# Nanobody variants against Arabidopsis ribosomal protein eL27y

The target was eL27y, a protein of the large ribosomal subunit of Arabidopsis thaliana. Its modelled binding site brought both ends of the chain together with several strand and loop segments, mixing nonpolar and basic side chains.

Target sequence: MVKFLKQNKAVILLQGRYAGKKAVIIKSFDDGTSDRRYGHCLVAGLKKYPSKVIRKDSAKKTAKKSRVKCFIKLVNYQHLMPTRYTLDVDLKEVATLDALKSKDKKVTALKEAKAKLEERFKTGKNRWFFTKLRF

Starting nanobody: QGQLVESGGGLVQPGGSLRLSCADAGDGFGFYAMAWYRQAPGKERELVARILGERNTNYADFVKGRFTISRDNAKSTLYLQMNSLKPEDTAMYYCAREEVDEDNHFIGYWGQGTRVTVSA

Structure prediction before any mutation:
């Protein structure tokens, strides 16, 4: 299990407000931390997914369709469904434990994570991650 | 693969109840979506219910509150409580352990199934 919950692994949340949403593992704490004595991950995920973009869309239309909303949180290993997919967007400097200490830091981190994820979506890479699950 | 064993099927009268169980001998039960499917004679297999984690459930429209999917991760067991059974519920019921494919659909493998027959 631990080997499937590594940095850049795409996961699906199993519980909580964002159950069923995709996220990427930013950092894993296999042995926990001083304040969380269980295996957990720092993840960044999609609260709202972007819309499909086609080649004929204008730059303005593409930008609008490419918007996402994201979340950053600490999640118990037991509440993550691992997948075989990865997302290699560098969020390590943006989504940090320090970013979760206050509303201001979290808002800043979410804004920066949103920008990085939108940039990746516009490249056309990682289409699986940016498409919601079909229940 | 083939590590799912369904049980609890049988013959019941309309209005009756059954509880289906599915034991999963595989690793990592709690990390997978689990589902019940059914297949009536001459029909295509259809989703009955899906559970993600312990509380995120989805039901087919025909269930209309009559069935409840649940799981016990400590026992690696999936359940389907079936109430107010109707003749059209007659089918083979399959437990499925699911992953997500490249088209973002849930796919998995099924057990051997357990037969449910609802008749007077």
């Amino acid at each position: 299990m631990v080997k499937f919950l590594k940095q850049n692994k795409a996961v699906i949340l199993l519980q909580g407000r964002y159950a069923g949403k995709k996220a990427v593992i930013i950092k894993s704490f296999d042995d926990g931390t001083s304040d969380r004595r269980y295996g957990h991950c720092l993840v960044a995920g999609l609260k709202k997914y972007p819309s499909k973009v086609i080649r004929k869309d204008s730059a303005k239309k593409t930008a609008k369709k490419s918007r996402v909303k994201c979340f950053i949180k600490l999640v118990n290993y037991q509440h993550l469904m691992p997948t075989r997919y990865t997302l290699d967007v560098d969020l390590k400097e943006v989504a940090t434990l320090d970013a979760l200490k206050s509303k201001d830091k979290k808002v800043t981190a979410l804004k920066e994570a949103k920008a990085k994820l939108e940039e990746r979506f516009k490249t056309g890479k990682n289409r699986w991650f940016f498409t919601k699950l079909r229940f | 693969q083939g590590q799912l064993v369904e049980s609890g099927g049988g013959l019941v009268q309309p209005g009756g109840s059954l509880r289906l169980s599915c034991a999963d001998a595989g690793d990592g039960f709690g990390f997978y979506a689990m589902a019940w499917y059914r297949q009536a004679p001459g029909k295509e297999r259809e989703l009955v219910a899906r559970i993600l984690g312990e509380r995120n459930t989805n039901y087919a429209d025909f269930v209309k509150g009559r069935f409840t999917i649940s799981r016990d991760n400590a026992k690696s067991t999936l359940y389907l409580q079936m109430n107010s059974l109707k003749p059209e519920d007659t089918a083979m019921y399959y437990c499925a352990r699911e992953e997500v494919d490249e088209d973002n659909h849930f796919i998995g493998y099924w057990g051997q199934g357990t037969r449910v027959t609802v008749s007077a």

In the starting nanobody, CDR3 lay along target Trp128 and Thr131 to Phe135, CDR2 touched target Leu14 and Phe135, and CDR1 met target Met1 and Pro82. Each candidate was made from, and compared with, the best design so far, called the template. All structures and outcomes were predicted by computation, and none was checked by experiment.

## N58K

Binder Asn58 in CDR2, which rested against the target's C-terminal Phe135, was replaced by lysine. The replacement was predicted to strengthen binding, and the candidate became the template. Lys58 kept the contact, while binder Arg50 and Asn56 also reached Phe135. A longer side chain may have helped enclose the aromatic ring.

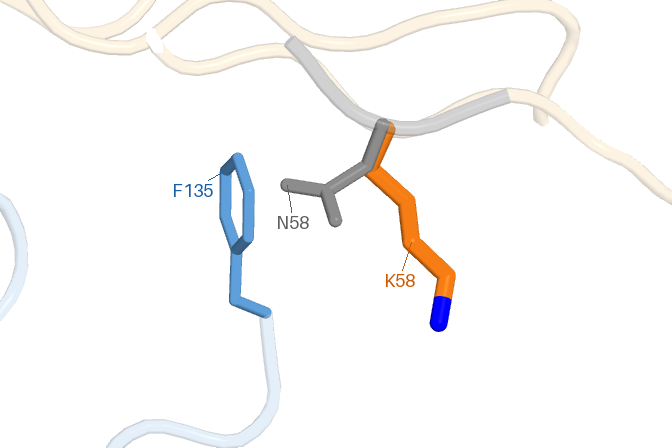
N58K beside target Phe135, with the old side chain in gray, the new one in orange and the target in blue. These views use one predicted model apiece and draw its polar contacts as dashes; the text goes by what most predictions agree on, which may be fewer bonds.

## N56F/K58R

Two CDR2 residues were replaced: Asn56, which touched target Ala19 and Phe135, and Lys58, also against Phe135. The candidate scored below the template and was dropped. Both new side chains retained these contacts and Phe56 added target Gly20, but binder Phe31 left target Met1, and binder Asn104 lost its hydrogen bond to the target Trp128 backbone. The added bulk may have disturbed the other loops, although neither replacement was isolated.

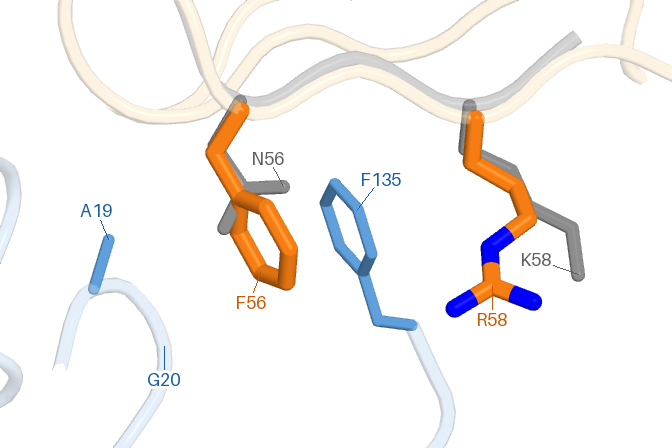
N56F/K58R with target Ala19, Gly20 and Phe135.

## K58Y

Tyrosine replaced binder Lys58 next to target Phe135. The prediction was essentially unchanged, so lysine stayed. Tyr58 still touched Phe135, but binder Arg50 and Asn56 no longer did, and CDR2 gained hydrogen bonds to target Gln15 and the Leu14 backbone. Gains and losses plausibly offset each other.

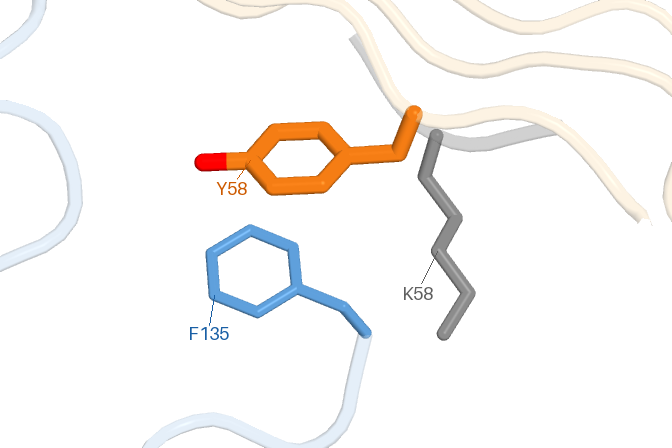
K58Y next to target Phe135.

## A33Y/G53V

Binder Ala33 in CDR1 and Gly53 in CDR2, which only grazed target Met81 and Leu14, respectively, were both enlarged. The pair came out slightly behind in the prediction and was not kept. Tyr33 contacted target Leu133 and Phe135 and hydrogen-bonded to the Arg134 backbone, while Val53 met target Leu14. However, the nanobody shifted, and its Phe31 lost target Met1 and Pro82 as its Phe29 moved onto target Phe4, Pro82 and Arg84. The larger residues probably did not fit the original orientation.

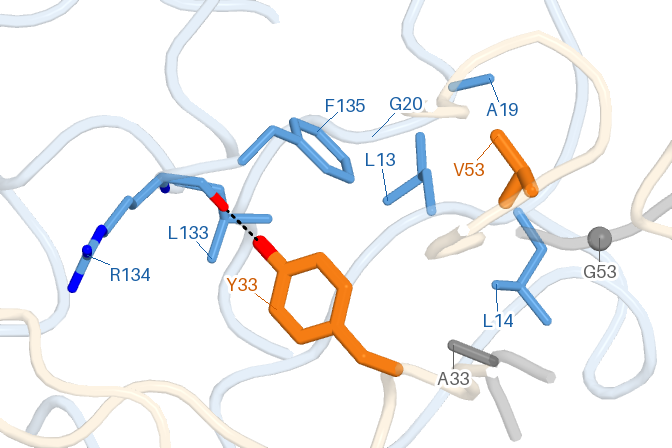
A33Y/G53V near target Leu14, Leu133, Arg134 and Phe135.

## D101T

Binder Asp101 in CDR3, whose backbone hydrogen-bonded to target Trp128, became threonine. This candidate scored level with the template, which was retained. Thr101 made the same bond, and a few packing contacts elsewhere were exchanged. An interaction through the main chain presumably depended little on the side chain.

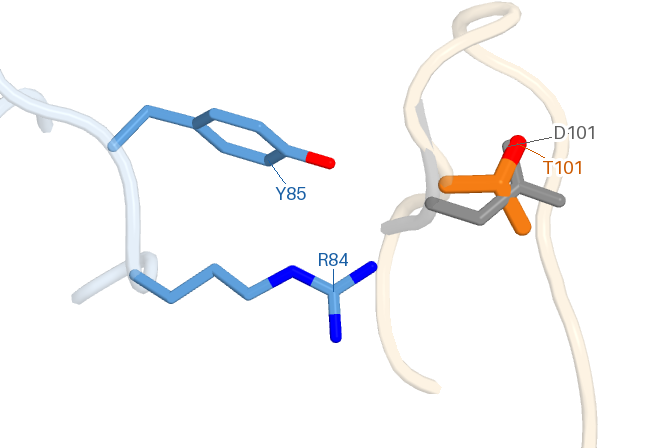
D101T with target Arg84 and Tyr85.

## N56L/D101T

The same replacement of Asp101, beside target Trp128, was combined with leucine in place of binder Asn56, which touched target Ala19 and Phe135. The combination was computed to be favorable, and both replacements entered the template. Leu56 kept both neighbors, the Thr101 backbone bonded to target Tyr85 as well as Trp128, and binder Leu52 moved from target Leu14 to Met81. Because D101T alone had been neutral, leucine probably supplied the gain by matching a nonpolar surface better than an amide did, though a joint effect remained possible.

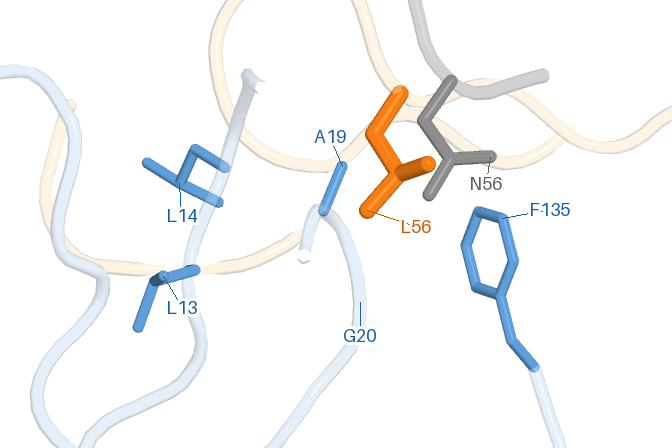
N56L among target Leu13, Leu14, Ala19, Gly20 and Phe135.

## H105G

Binder His105 in CDR3, which lay against target Arg134, was reduced to glycine. The candidate came out slightly ahead in the prediction and became the template. Gly105 hardly reached Arg134, while salt bridges appeared from binder Asp103 to target Arg134 and from binder Glu99 to target Arg84. Removing the ring may have given the loop room to settle, but the bridges were not necessarily the cause of the gain.

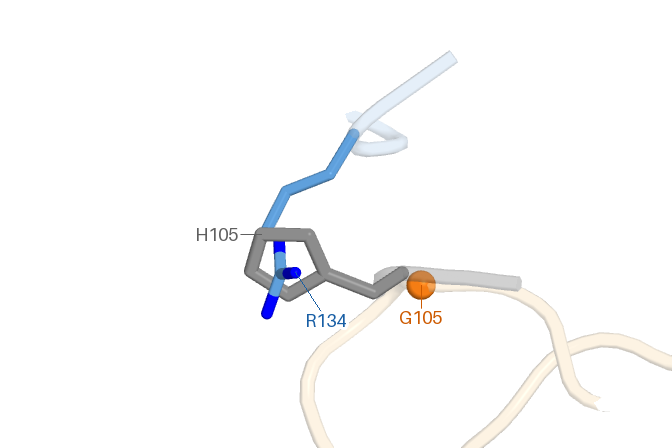
H105G beside target Arg134.

## G30E

Glutamate replaced binder Gly30, a CDR1 residue without a persistent target contact. Predicted binding stayed about the same, and glycine was retained. Glu30 found no steady partner either, which likely explained the indifference despite some added packing elsewhere.

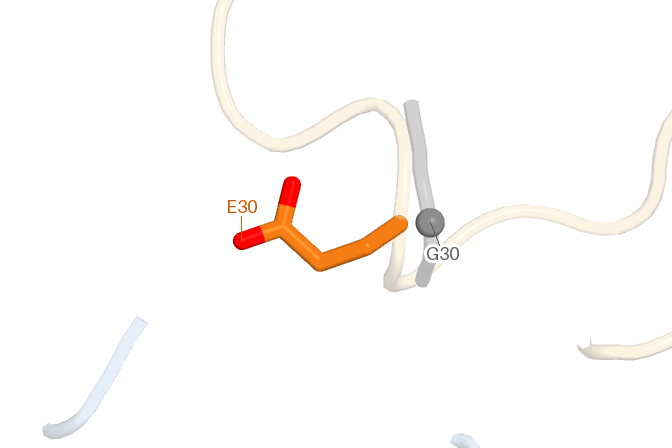
G30E, with no target residue near enough to be drawn.

## R50M

Binder Arg50 in CDR2, which bordered target Phe135, became methionine. The replacement was computed to be neutral and was not adopted. Met50 preserved the contact, suggesting that it relied on side-chain packing more than charge. Elsewhere, binder Lys58 gained a hydrogen bond to the target Arg134 backbone, and binder Glu99 lost its salt bridge.

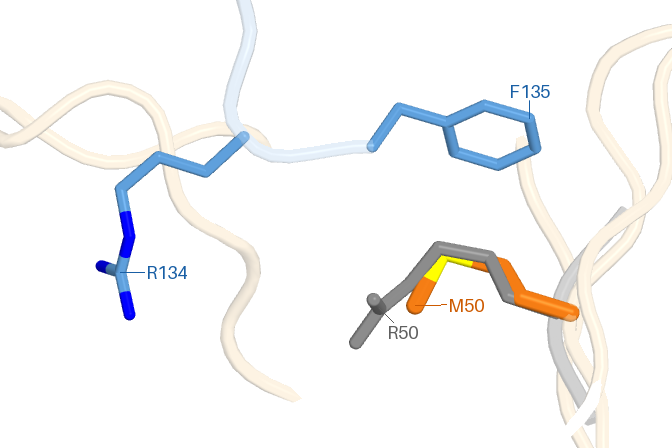
R50M with target Arg134 and Phe135.

## E54P/K58R

In CDR2, proline replaced Glu54, which had no stable target partner, and arginine replaced Lys58 against target Phe135. The prediction did not separate this candidate from the template, which stayed. Pro54 touched target Gln15, and Arg58 added a hydrogen bond to the Phe135 backbone. Losses elsewhere, including the bond from binder Arg55 to Gln15, may have cancelled these additions.

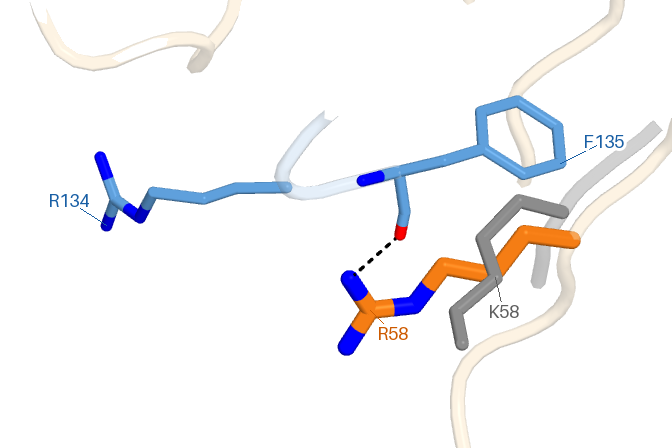
K58R near target Arg134 and Phe135.

## L52F

Binder Leu52 in CDR2, in contact with target Met81 and Phe135, was changed to phenylalanine. This was predicted to weaken binding, so leucine remained. The ring additionally reached target Ile12, Leu14, Gly20 and Leu133, but binder Phe106 lost Leu133, and binder Arg55 and Glu99 lost their polar links to the target. Phe52 may have competed for space already well used by CDR3.

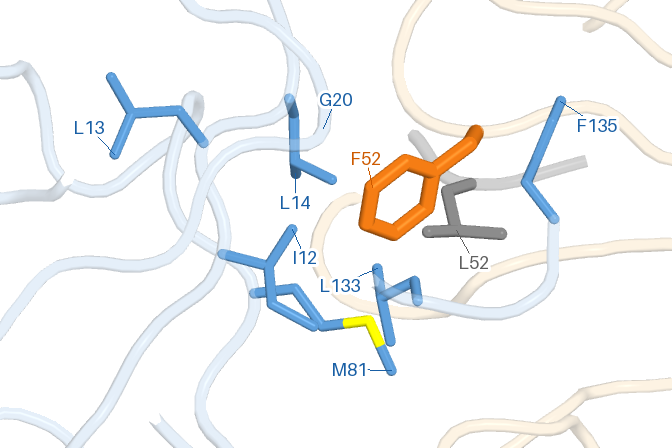
L52F among target Ile12, Leu14, Gly20, Met81, Leu133 and Phe135.

## D103Q

Glutamine replaced binder Asp103, the CDR3 salt-bridge partner of target Arg134. The candidate scored about even with the template and was not carried forward. Gln103 hydrogen-bonded to Arg134 through its backbone instead, and the bridge from binder Glu99 also disappeared. Neither charge pair therefore seemed to contribute much, perhaps because water competes for such groups.

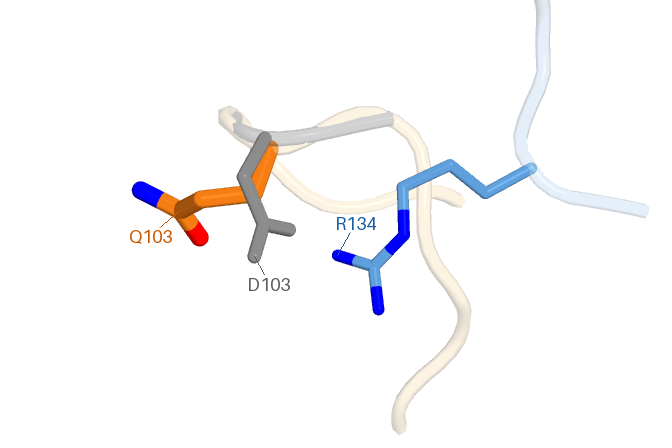
D103Q beside target Arg134.

## N104G

Binder Asn104 in CDR3 was replaced by glycine. The asparagine had hydrogen-bonded to target Lys22 and Trp128 and nestled against Trp128, Thr131, Lys132 and Leu133. The replacement was computed to be unfavorable and was rejected. Gly104 kept only the backbone-to-backbone bond with target Arg134, and binder Val100 lost contact with Trp128. The compact amide had apparently anchored the loop by combining hydrogen bonding with close packing.

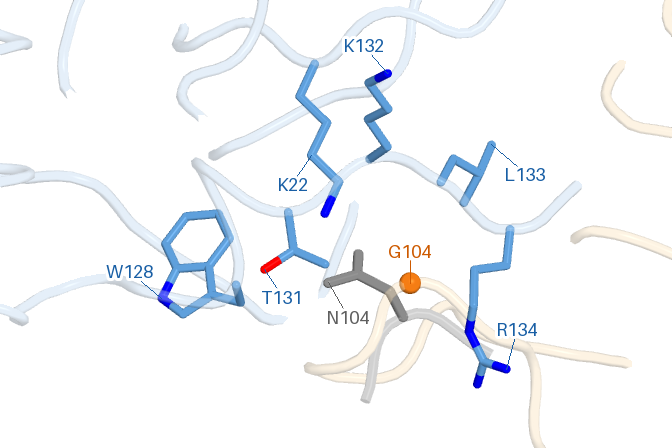
N104G with target Lys22, Trp128 and Thr131 to Arg134.

## F31Y/G105Q

Tyrosine replaced CDR1 Phe31, which touched target Met1, Phe4 and Pro82, and glutamine replaced CDR3 Gly105, at the edge of target Arg134. The pair came out behind in the prediction, leaving the template unchanged. Tyr31 contacted target Leu5 and Pro82, while Gln105 leaned on Arg134, which lost its salt bridge to binder Asp103. A hydroxyl on a nonpolar patch or renewed bulk in CDR3 could have been responsible, but the two were not separated.

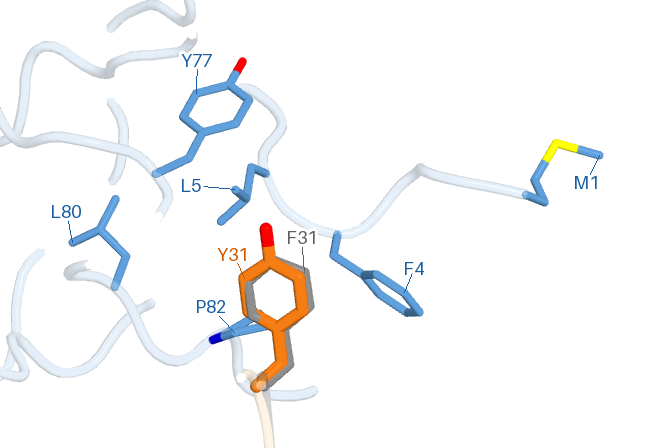
F31Y near target Met1, Phe4, Leu5 and Pro82.

## L56I/E99T

Binder Leu56, against target Ala19 and Phe135, became isoleucine, and CDR3 Glu99, paired with target Arg84, became threonine. No appreciable change in binding was predicted, and neither replacement was kept. Ile56 held both contacts and added target Leu14, whereas Thr99 lacked the salt bridge and merely brushed target Met81. Unless opposing effects cancelled, either branched nonpolar residue suited position 56 and the bridge was dispensable.

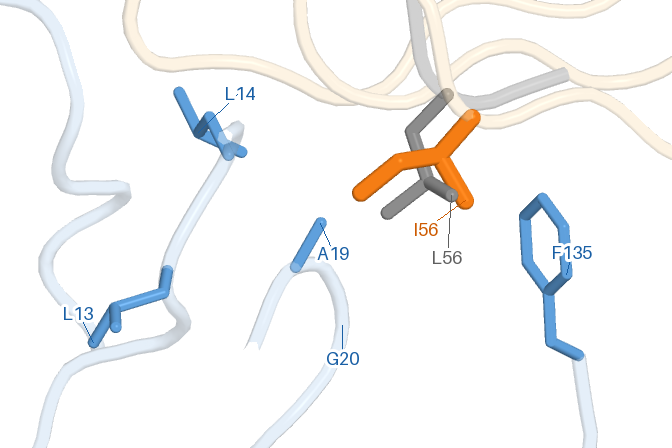
L56I with target Leu14, Ala19 and Phe135.

## N58K/N56L/D101T/H105G

The best design carried these four replacements and scored far above the starting nanobody, with a confidently predicted interface.

Final sequence: QGQLVESGGGLVQPGGSLRLSCADAGDGFGFYAMAWYRQAPGKERELVARILGERLTKYADFVKGRFTISRDNAKSTLYLQMNSLKPEDTAMYYCAREEVTEDNGFIGYWGQGTRVTVSA

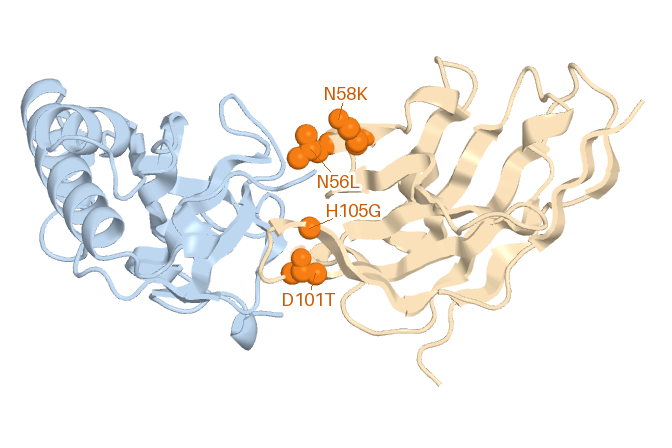
The final complex, with the target in pale blue, the binder in pale orange and the side chains that differ from the start as orange spheres.

The predictions favored a binder that surrounded the target's C-terminal segment. In CDR3, this meant asparagine at 104 for hydrogen bonds to target Lys22 and Trp128, nonpolar Val100 and Phe106 against target Leu133, and, by a slight margin, glycine at 105. In CDR2, target Phe135 was best served by leucine at 52, a branched aliphatic residue at 56 and a side chain longer than asparagine at 58, with arginine or methionine at 50. Binder Phe31 covered the nonpolar patch of target Met1, Phe4 and Pro82.

Although the site was basic, the predictions showed little preference for acidic residues at binder positions 99, 101 or 103. They disfavored removing the Asn104 side chain, and they disfavored the candidates with new aromatic residues at binder positions 31, 33, 52 or 56, of which only L52F was examined alone. Added bulk was best avoided where its new contacts displaced those of neighboring loops.